# Designing an antibody Fv against a Hyphomicrobiales integrase

The target, an integrase from Hyphomicrobiales or possibly one domain of it: MNPEAIRQQLTLAERHIHSGEHRIARLHELASLLIFSGIGATDVMARLEQEERQQEMRKMDRGRLLAMLAWYERAEKDKPILV

The starting antibody Fv: VH: QVQLQQSGTELKKPGASVKISCKATGYSLTDGKTEWIKQRPGHGLEWIGEINPGLGIINYNENFKGKATFTANTSSNTVYMQLSSLTSEDSAVYYCARFILGKLKMYWGQGTLVTVSA VL: DIVMTQSQKFMSTSVGDRVSVTCKASQNVFRLVAWYQEKPGQSPKTLIYSATKRFSGVPDRFTGSASGTDFTLTITNVQSEDLAEYFCQQLSSLPATFGGGTKLEIK

This is the structural model for those sequences.
């Protein structure tokens, strides 16, 4: 995978992480309000658990992509200069 | 306005029981749950449990099963907590509390002091 | 039962300072954490829900934050009326346990 493809995937990963953060925040607020109101929150809490697991996987994927890009940048820096 | 008014201070002997009332105004007790919370000096806050009379749901903290009993009178918009077999460990301030979703606010009663002494 | 640990029982600060009250959950509580303020001689008041959201009427100098199972209530520009005990509570599973409390003193 070339550095440009990595940057494109990194852009998508950041968008997915941002969307995930937004969904998690809404689920937290909904769960709290249901719990405080005495309405059952079991389904919302199950969704929140699933979404948090997904968010961790998205962050790990971003970490992998960042590590790959750093390797390419280091490899470019260490290349012999061709005069 | 939403208010929770609790019954007054109770002085009891060990082995007795006490029933604390929590009357709601400005809100129907059937539209949500009422929680009960125990506060002893140096022990912080303890969640006793909750009652939703509209849904017929009662949940007790396991540590308070057999100690606390919740009931409600919907015509008087009042929730009750009875504490049985009182000991000195039951000496505390007891609060009722209620969340109102439309106001995004939680309302607390003024507290009821229960003192158990020989 | 989920244990909510407030490791500092007492904290001291001065008017105008920043102070942070911490609370740690013994397991994932999905950021379903509330913060309460109890001033001397008054009923508790609810400050924060969902770890970070202020209830109606709470000043913006009170903020909540979360990192994993670690939760923080931060008070900026501390005022003399902030003399109180602060409690966290988890709401993710019953019983809805409270932290042991942190008494904030203002010098």
């Amino acid at each position: 995978m070339n550095p440009e493809a990595i940057r494109q995937q990194l852009t998508l990963a950041e968008r997915h992480i941002h969307s995930g953060e937004h969904r998690i925040a809404r689920l937290h607020e909904l769960a709290s309000l249901l719990i405080f109101s005495g309405i059952g929150a079991t389904d919302v809490m199950a969704r929140l658990e699933q979404e948090e697991r997904q968010q961790e996987m998205r962050k790990m994927d971003r970490g992998r992509l960042l590590a790959m890009l750093a390797w390419y940048e280091r490899a470019e820096k260490d290349k012999p200069i061709l005069v | 306005q939403v208010q929770l008014q609790q019954s007054g201070t109770e002085l009891k002997k060990p082995g007795a029981s006490v029933k604390i009332s929590c009357k709601a105004t400005g809100y129907s007790l059937t539209d949500g749950k009422t929680e009960w919370i125990k506060q002893r000096p140096g022990h912080g806050l303890e969640w006793i449990g909750e009652i939703n009379p509209g849904l017929g749901i009662i949940n007790y903290n396991e540590n308070f099963k057999g100690k606390a009993t919740f009931t409600a009178n919907t015509s008087s918009n009042t929730v009750y907590m009875q504490l049985s077999s009182l000991t000195s460990e039951d000496s505390a301030v007891y609060y009722c509390a209620r969340f109102i979703l439309g106001k995004l606010k939680m309302y607390w009663g003024q507290g009821t002091l229960v003192t158990v002494s020989a | 039962d989920i244990v909510m640990t407030q490791s500092q029982k007492f904290m001291s600060t001065s008017v105008g300072d920043r102070v942070s009250v911490t609370c740690k959950a013994s397991q994932n509580v999905f950021r379903l954490v509330a913060w309460y303020q109890e001033k001397p001689g008054q009923s508790p008041k609810t400050l924060i829900y969902s770890a970070t959201k202020r209830f109606s009427g709470v000043p913006d100098r009170f903020t909540g934050s979360a990192s994993g199972t670690d939760f923080t209530l931060t008070i900026t520009n501390v005022q003399s009326e902030d003399l109180a005990e602060y409690f966290c509570q988890q709401l993710s599973s019953l019983p809805a346990t409270f932290g042991g409390g942190t008494k904030l003193e203002i010098k």

The site is mostly helical. Target L33, I35 and F36 form a hydrophobic patch, met by heavy F99, L101 and M106 and light Y49, F55 and L91. Beside it lie the polar target residues H28, E29 and S32, while light F30 reaches target M45, L48, E49 and E52.

Antibody residues are marked heavy or light and numbered sequentially along each chain. All structures, and all verdicts on whether a replacement helps, harms or leaves binding alone, are computed rather than measured. Each trial modifies the current lead, initially the starting design, and its replacements carry forward only if it ranks better.

## Trial 1

What happens with heavy N52T in CDR-H2 and light K53H in CDR-L2?

Prediction: The pair ranks worse. Heavy N52 only grazes target S37 and G38, as light K53 does target E29. The variant cannot be placed reliably, and those faint contacts do not explain the decline.

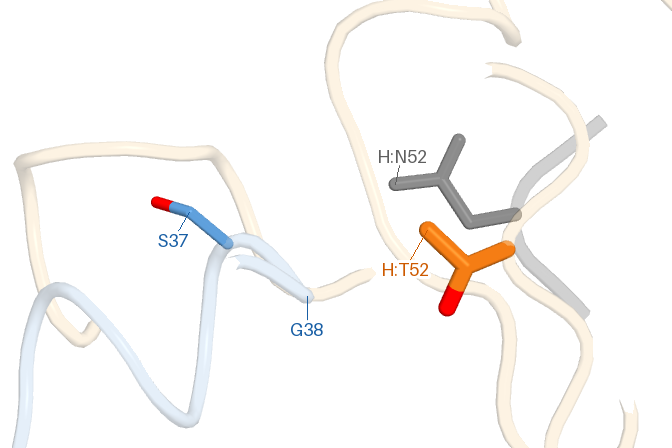
Heavy N52T is overlaid on the earlier pose near target S37 and G38, with the old side chain gray, the new one orange and target residues blue. Here and below, any dashes link polar atoms that lie close in one sampled model; only those that persist from model to model count as bonds in the text.

## Trial 2

How do heavy G32Q and K33L in CDR-H1 fare with light S92L in CDR-L3?

Prediction: They are predicted to weaken binding. In the current lead, heavy K33 hydrogen-bonds to the backbone of target I35 and lies against F36 and G38. Heavy G32 skims target S37, and light S92 has no lasting contact. The new pose is uncertain, but leucine's side chain cannot supply lysine's hydrogen bond, which may contribute.

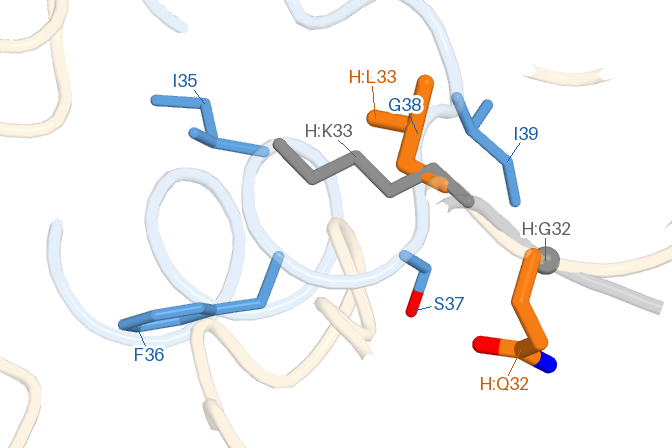
Heavy K33L and G32Q are overlaid on the earlier pose beside target I35 through I39.

## Trial 3

What if CDR-H3 takes heavy F99Y, L101P and M106S?

Prediction: The predicted effect is negative. The original side chains together cover target L33, F36 and S37, and no dependable pose emerges without them. Serine offers less hydrophobic surface and proline may bend the loop, though their effects cannot be separated here.

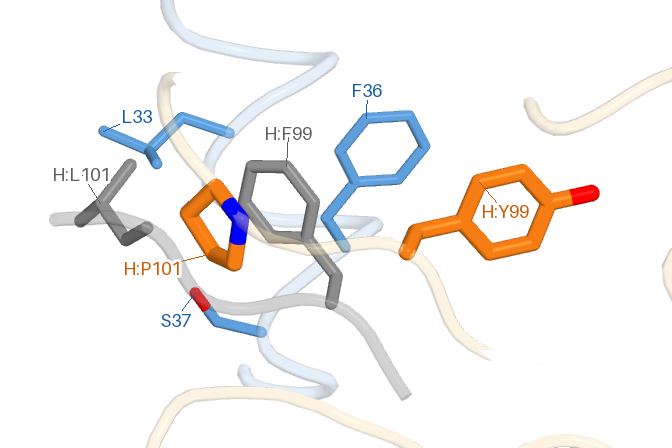
Heavy F99Y and L101P appear with target L33, F36 and S37.

## Trial 4

What follows from light F30R, Y49D and S92N?

Prediction: This variant ranks worse. Light F30 in CDR-L1 rests on target M45, L48, E49 and E52, while light Y49, a framework residue, hydrogen-bonds to target E29. Light S92 has no steady partner. The new contacts are unresolved, but aspartate could repel target E29, and arginine may cover M45 and L48 poorly.

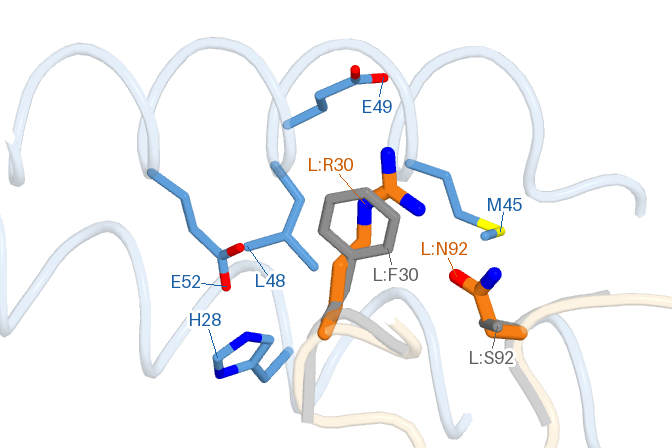
Light F30R and S92N are overlaid on the earlier pose with target H28, M45, L48, E49 and E52.

## Trial 5

What does heavy F99Y do alone?

Prediction: It is predicted to weaken binding. Heavy F99 sits against target L33, F36 and S37, and the tyrosine variant has no trustworthy placement. The only addition is a hydroxyl, which may lack room or a hydrogen-bond partner in this largely nonpolar spot.

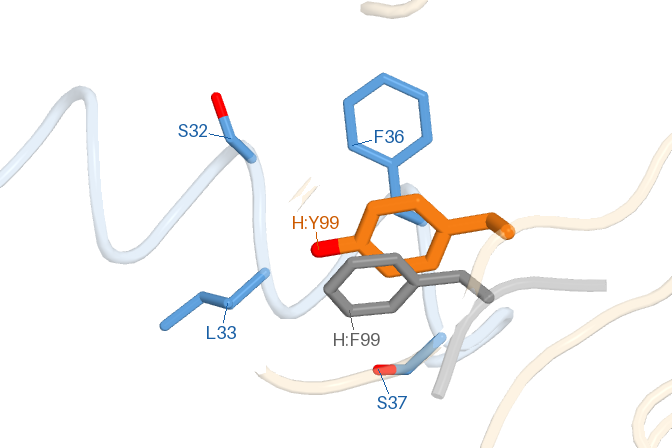
Heavy F99Y is shown beside target S32, L33, F36 and S37.

## Trial 6

How does the design respond to light Y49K and F55Y?

Prediction: It ranks worse. Light Y49 contacts target E29 and L33, and light F55 in CDR-L2 contacts target F36. Lysine could in principle pair with the glutamate, but no reliable pose supports that. Losing one ring or making the other more polar may be responsible.

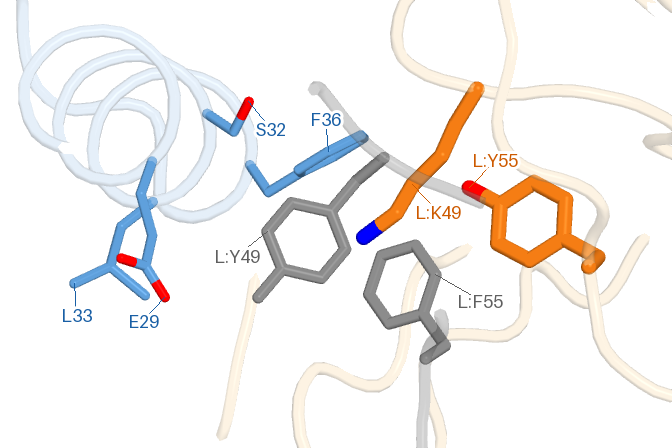
Light Y49K and F55Y appear with target E29, S32, L33 and F36.

## Trial 7

What comes of light L91M in CDR-L3?

Prediction: The ranking is about the same, so light L91 stays. Methionine touches target I35 and F36 just as leucine does, suggesting that either hydrophobic shape fits.

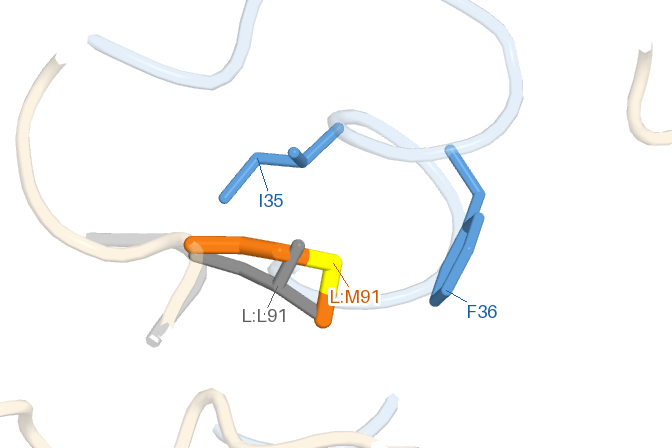
Light L91M is shown with target I35 and F36.

## Trial 8

What does light Y49H do?

Prediction: It ranks better and becomes the current lead. Tyrosine hydrogen-bonds to target E29 and lies against E29 and L33. Histidine instead bonds to target S32 and lies against L33 and F36. The smaller polar ring may suit this border between polar and hydrophobic surface.

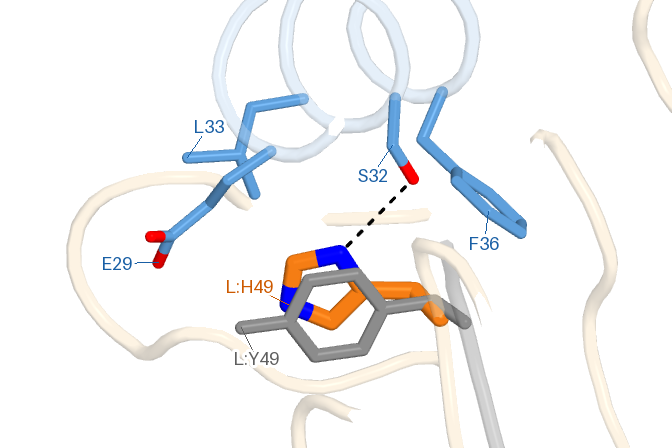
Light Y49H is shown among target E29, S32, L33 and F36.

## Trial 9

What is the effect of light L91D?

Prediction: Binding is predicted to weaken sharply. Leucine's contact with target I35 and F36 gives way to an unresolved pose. Since methionine is tolerated, the likely cost is burying a negative charge against hydrophobic side chains.

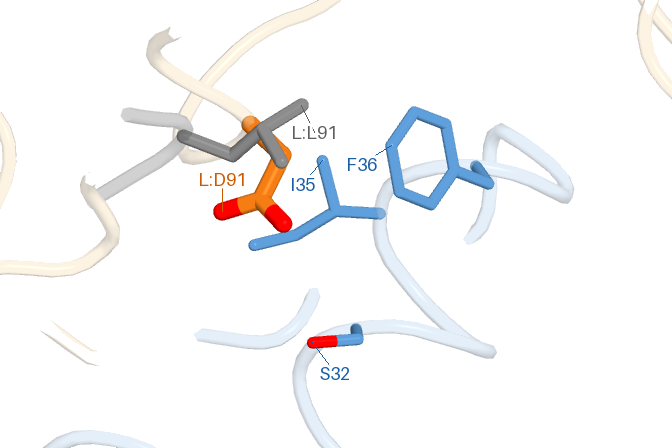
Light L91D appears beside target S32, I35 and F36.

## Trial 10

What if heavy L101P and M106S accompany light H49Y?

Prediction: The design ranks far worse. Heavy L101 and M106 cover target L33 and F36 respectively, and light H49 touches both while bonding to S32. The variant cannot be positioned with confidence. Disturbing the same patch from both chains may be the cause, with no single replacement to blame.

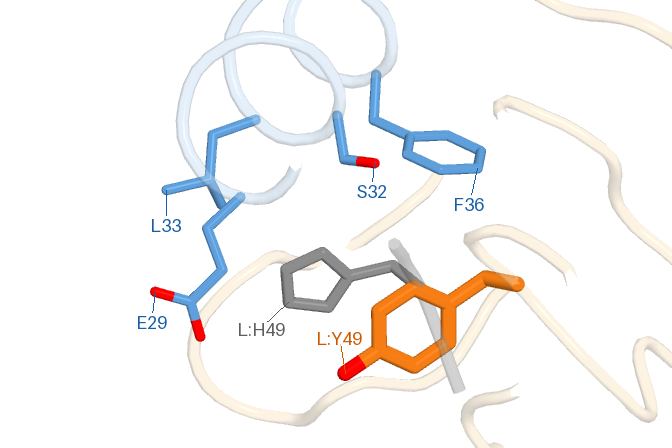
Light H49Y appears with target E29, S32, L33 and F36.

## Trial 11

How do light N28S, F30Y and L91Y fare together?

Prediction: They are predicted to strengthen binding, and all enter the current lead. Light Y91 keeps leucine's contacts with target I35 and F36 and adds packing and a hydrogen bond at S32. Light Y30 retains target M45, L48 and E52, leaves E49, and trades a backbone hydrogen bond to H28 for packing. Light S28 gives up asparagine's bond to target E52.

Nearby, light R31 gains a backbone hydrogen bond to target H28, and light S50 bonds to target S32. Light L32 exchanges target A31 and I35 for H28, and light A34 loses target F36. The added bonding around target S32 may outweigh the losses, though no replacement is tested alone.

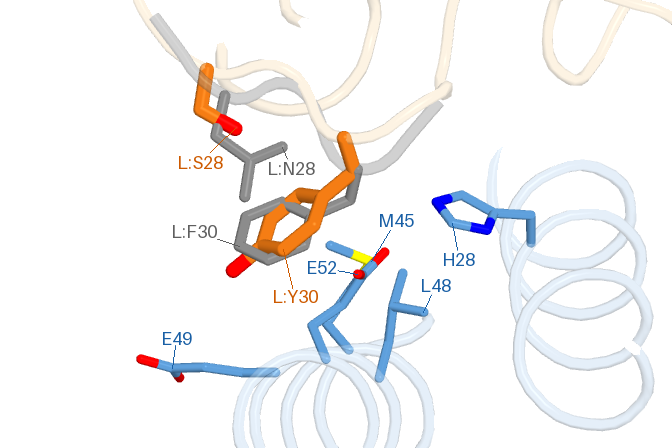
Light F30Y and N28S appear with target H28, M45, L48, E49 and E52.

## Trial 12

What happens with heavy L101Y and light L32Q?

Prediction: The predicted effect is strongly negative. Heavy L101 meets target L33, and light L32 in CDR-L1 meets target H28 and M45. With no credible new pose, crowding by tyrosine and poorer hydrophobic contact by glutamine both remain possible causes.

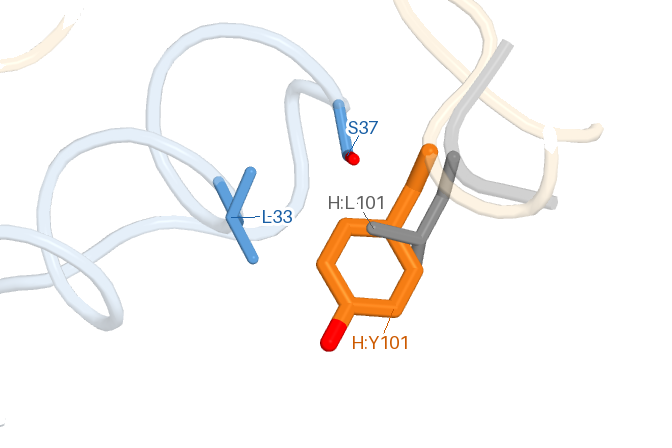
Heavy L101Y is overlaid on the earlier pose near target L33 and S37.

## Trial 13

What follows from heavy M106Y and light S28Y?

Prediction: The predicted effect is positive, making this the current lead. Heavy Y106 keeps methionine's contact with target F36, now ring against ring. Light Y28 in CDR-L1 both touches and hydrogen-bonds to target E52, where serine has no steady contact. Light H49 picks up target F36 and light S50 settles against target H28, while heavy F99 loses target S37. Either tyrosine, or both, could account for the gain.

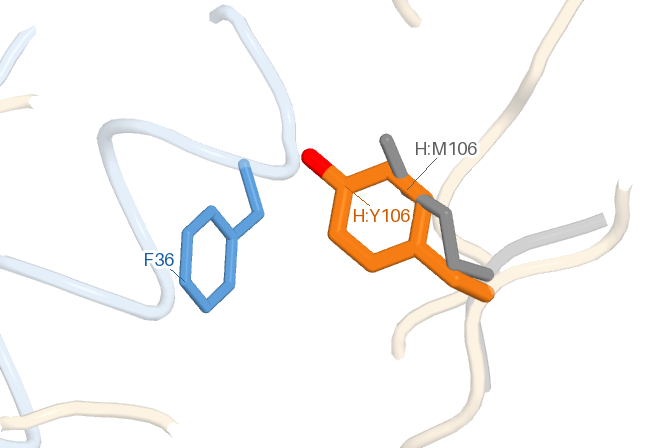
Heavy M106Y is shown with target F36.

## Trial 14

What do heavy K103G in CDR-H3 and light H49Y do together?

Prediction: Predicted binding is essentially unchanged, and neither is kept. Heavy position 103 has no stable target contact in either form. Light H49 now rests on target E29 and F36. Tyrosine adds contact with S32 and L33 and a hydrogen bond to E29, but light S50 loses its bonds to target H28 and S32. These changes may cancel, suggesting that histidine's earlier advantage depends on its neighbours.

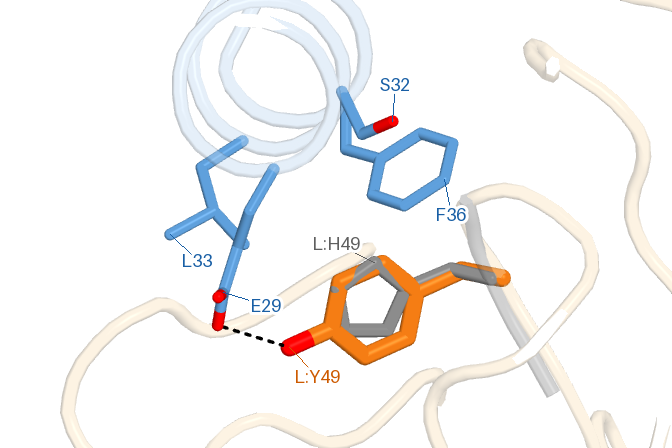
Light H49Y is shown among target E29, S32, L33 and F36.

## Trial 15

How does the design respond to heavy D31E and F99E?

Prediction: It ranks far worse. Heavy D31 in CDR-H1 has no persistent contact, whereas heavy F99 covers target L33 and F36. The new arrangement is uncertain, but exchanging that ring for a charge is the likelier cause.

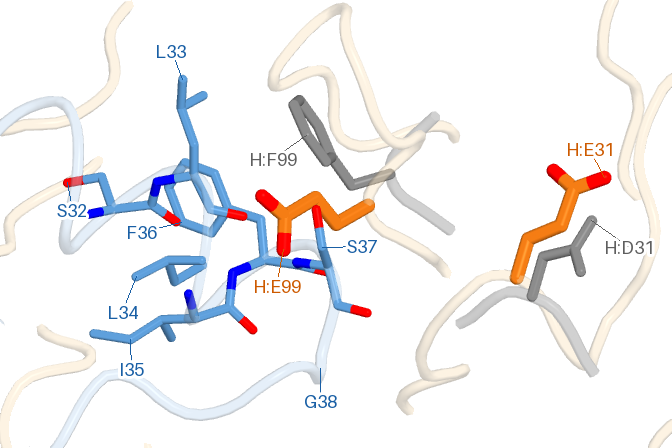
Heavy F99E and D31E are overlaid on the earlier pose beside target S32 through G38.

## Trial 16

What comes of heavy F99G and Y106R with light H49F?

Prediction: They are predicted to weaken binding greatly. Heavy G99 loses target L33 and F36, although heavy R106 still reaches F36. Light F49 merely brushes target S32, in place of histidine's contacts with E29 and F36. Light Y28 also loses packing on target E52, and light Y30 and S50 lose interactions with target H28. Uncovering the hydrophobic patch may loosen the wider interface.

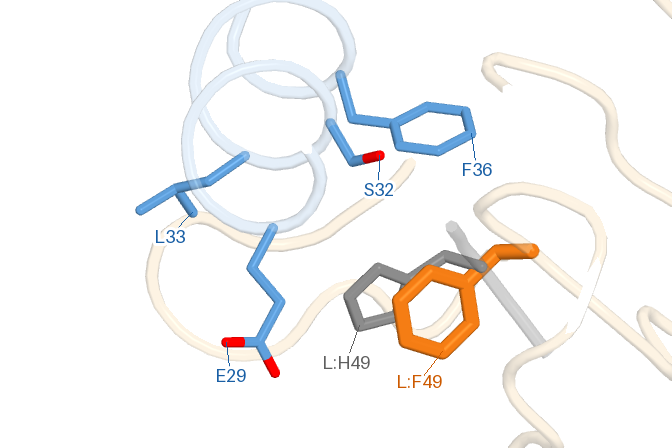
Light H49F appears with target E29, S32, L33 and F36.

## Trial 17

What is the effect of heavy L101V?

Prediction: It ranks about level, so leucine stays. The shorter valine leaves target L33 and only grazes S37, and light Y30 loses target H28. This leucine's contact therefore seems dispensable in the current lead.

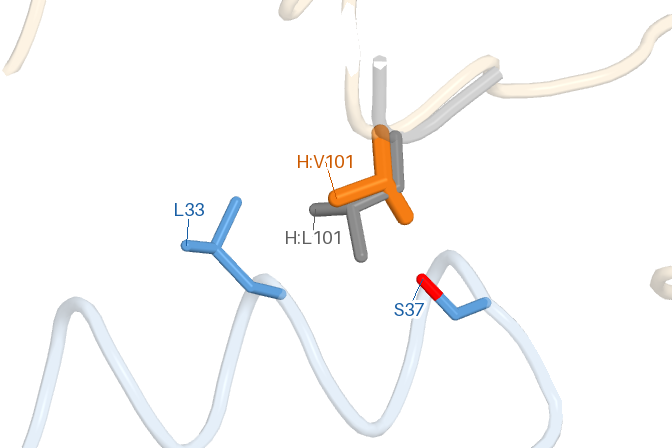
Heavy L101V is shown near target L33 and S37.

## What this target wants from a binder

The best design overall comes from trial 13: VH: QVQLQQSGTELKKPGASVKISCKATGYSLTDGKTEWIKQRPGHGLEWIGEINPGLGIINYNENFKGKATFTANTSSNTVYMQLSSLTSEDSAVYYCARFILGKLKYYWGQGTLVTVSA VL: DIVMTQSQKFMSTSVGDRVSVTCKASQYVYRLVAWYQEKPGQSPKTLIHSATKRFSGVPDRFTGSASGTDFTLTITNVQSEDLAEYFCQQYSSLPATFGGGTKLEIK

It carries heavy M106Y and light N28Y, F30Y, Y49H and L91Y. It ranks far better than the start, and its interface is modelled with confidence.

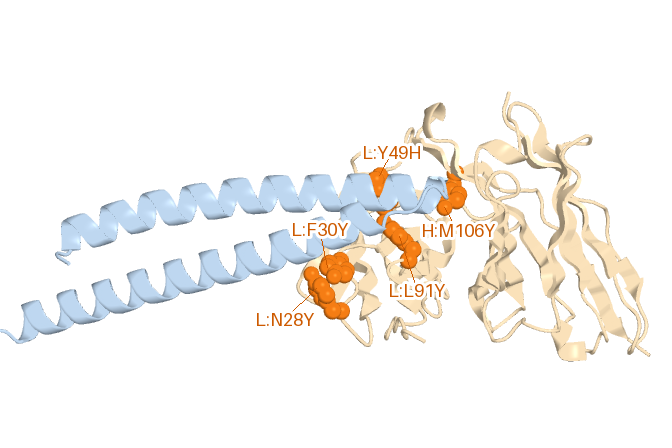
The final complex shows the target in pale blue and the binder in pale orange, with side chains that differ from the start as orange spheres.

The predictions favor hydrophobic, largely aromatic cover over target L33, I35 and F36, supplied by heavy F99 and Y106 and light F55 and Y91. Heavy position 99 prefers phenylalanine even to tyrosine, while heavy position 101 accepts leucine or valine.

Around that patch, they favor polar groups with partners. Heavy K33 and N52 bond to the target backbone at I35 and G38, light S50 and Y91 to target S32, and light Y28 to target E52. Light Y30, R31 and L32 together cover target H28, M45 and L48. Light position 49 appears suited to a ring that can hydrogen-bond, either histidine or, in some surroundings, tyrosine.

The clearest things to avoid are aspartate at light position 91 and an added hydroxyl at heavy position 99. Combined replacements also argue, less directly, against charging or removing that heavy-chain ring, putting proline at heavy position 101, or giving up the hydrogen bond of heavy K33.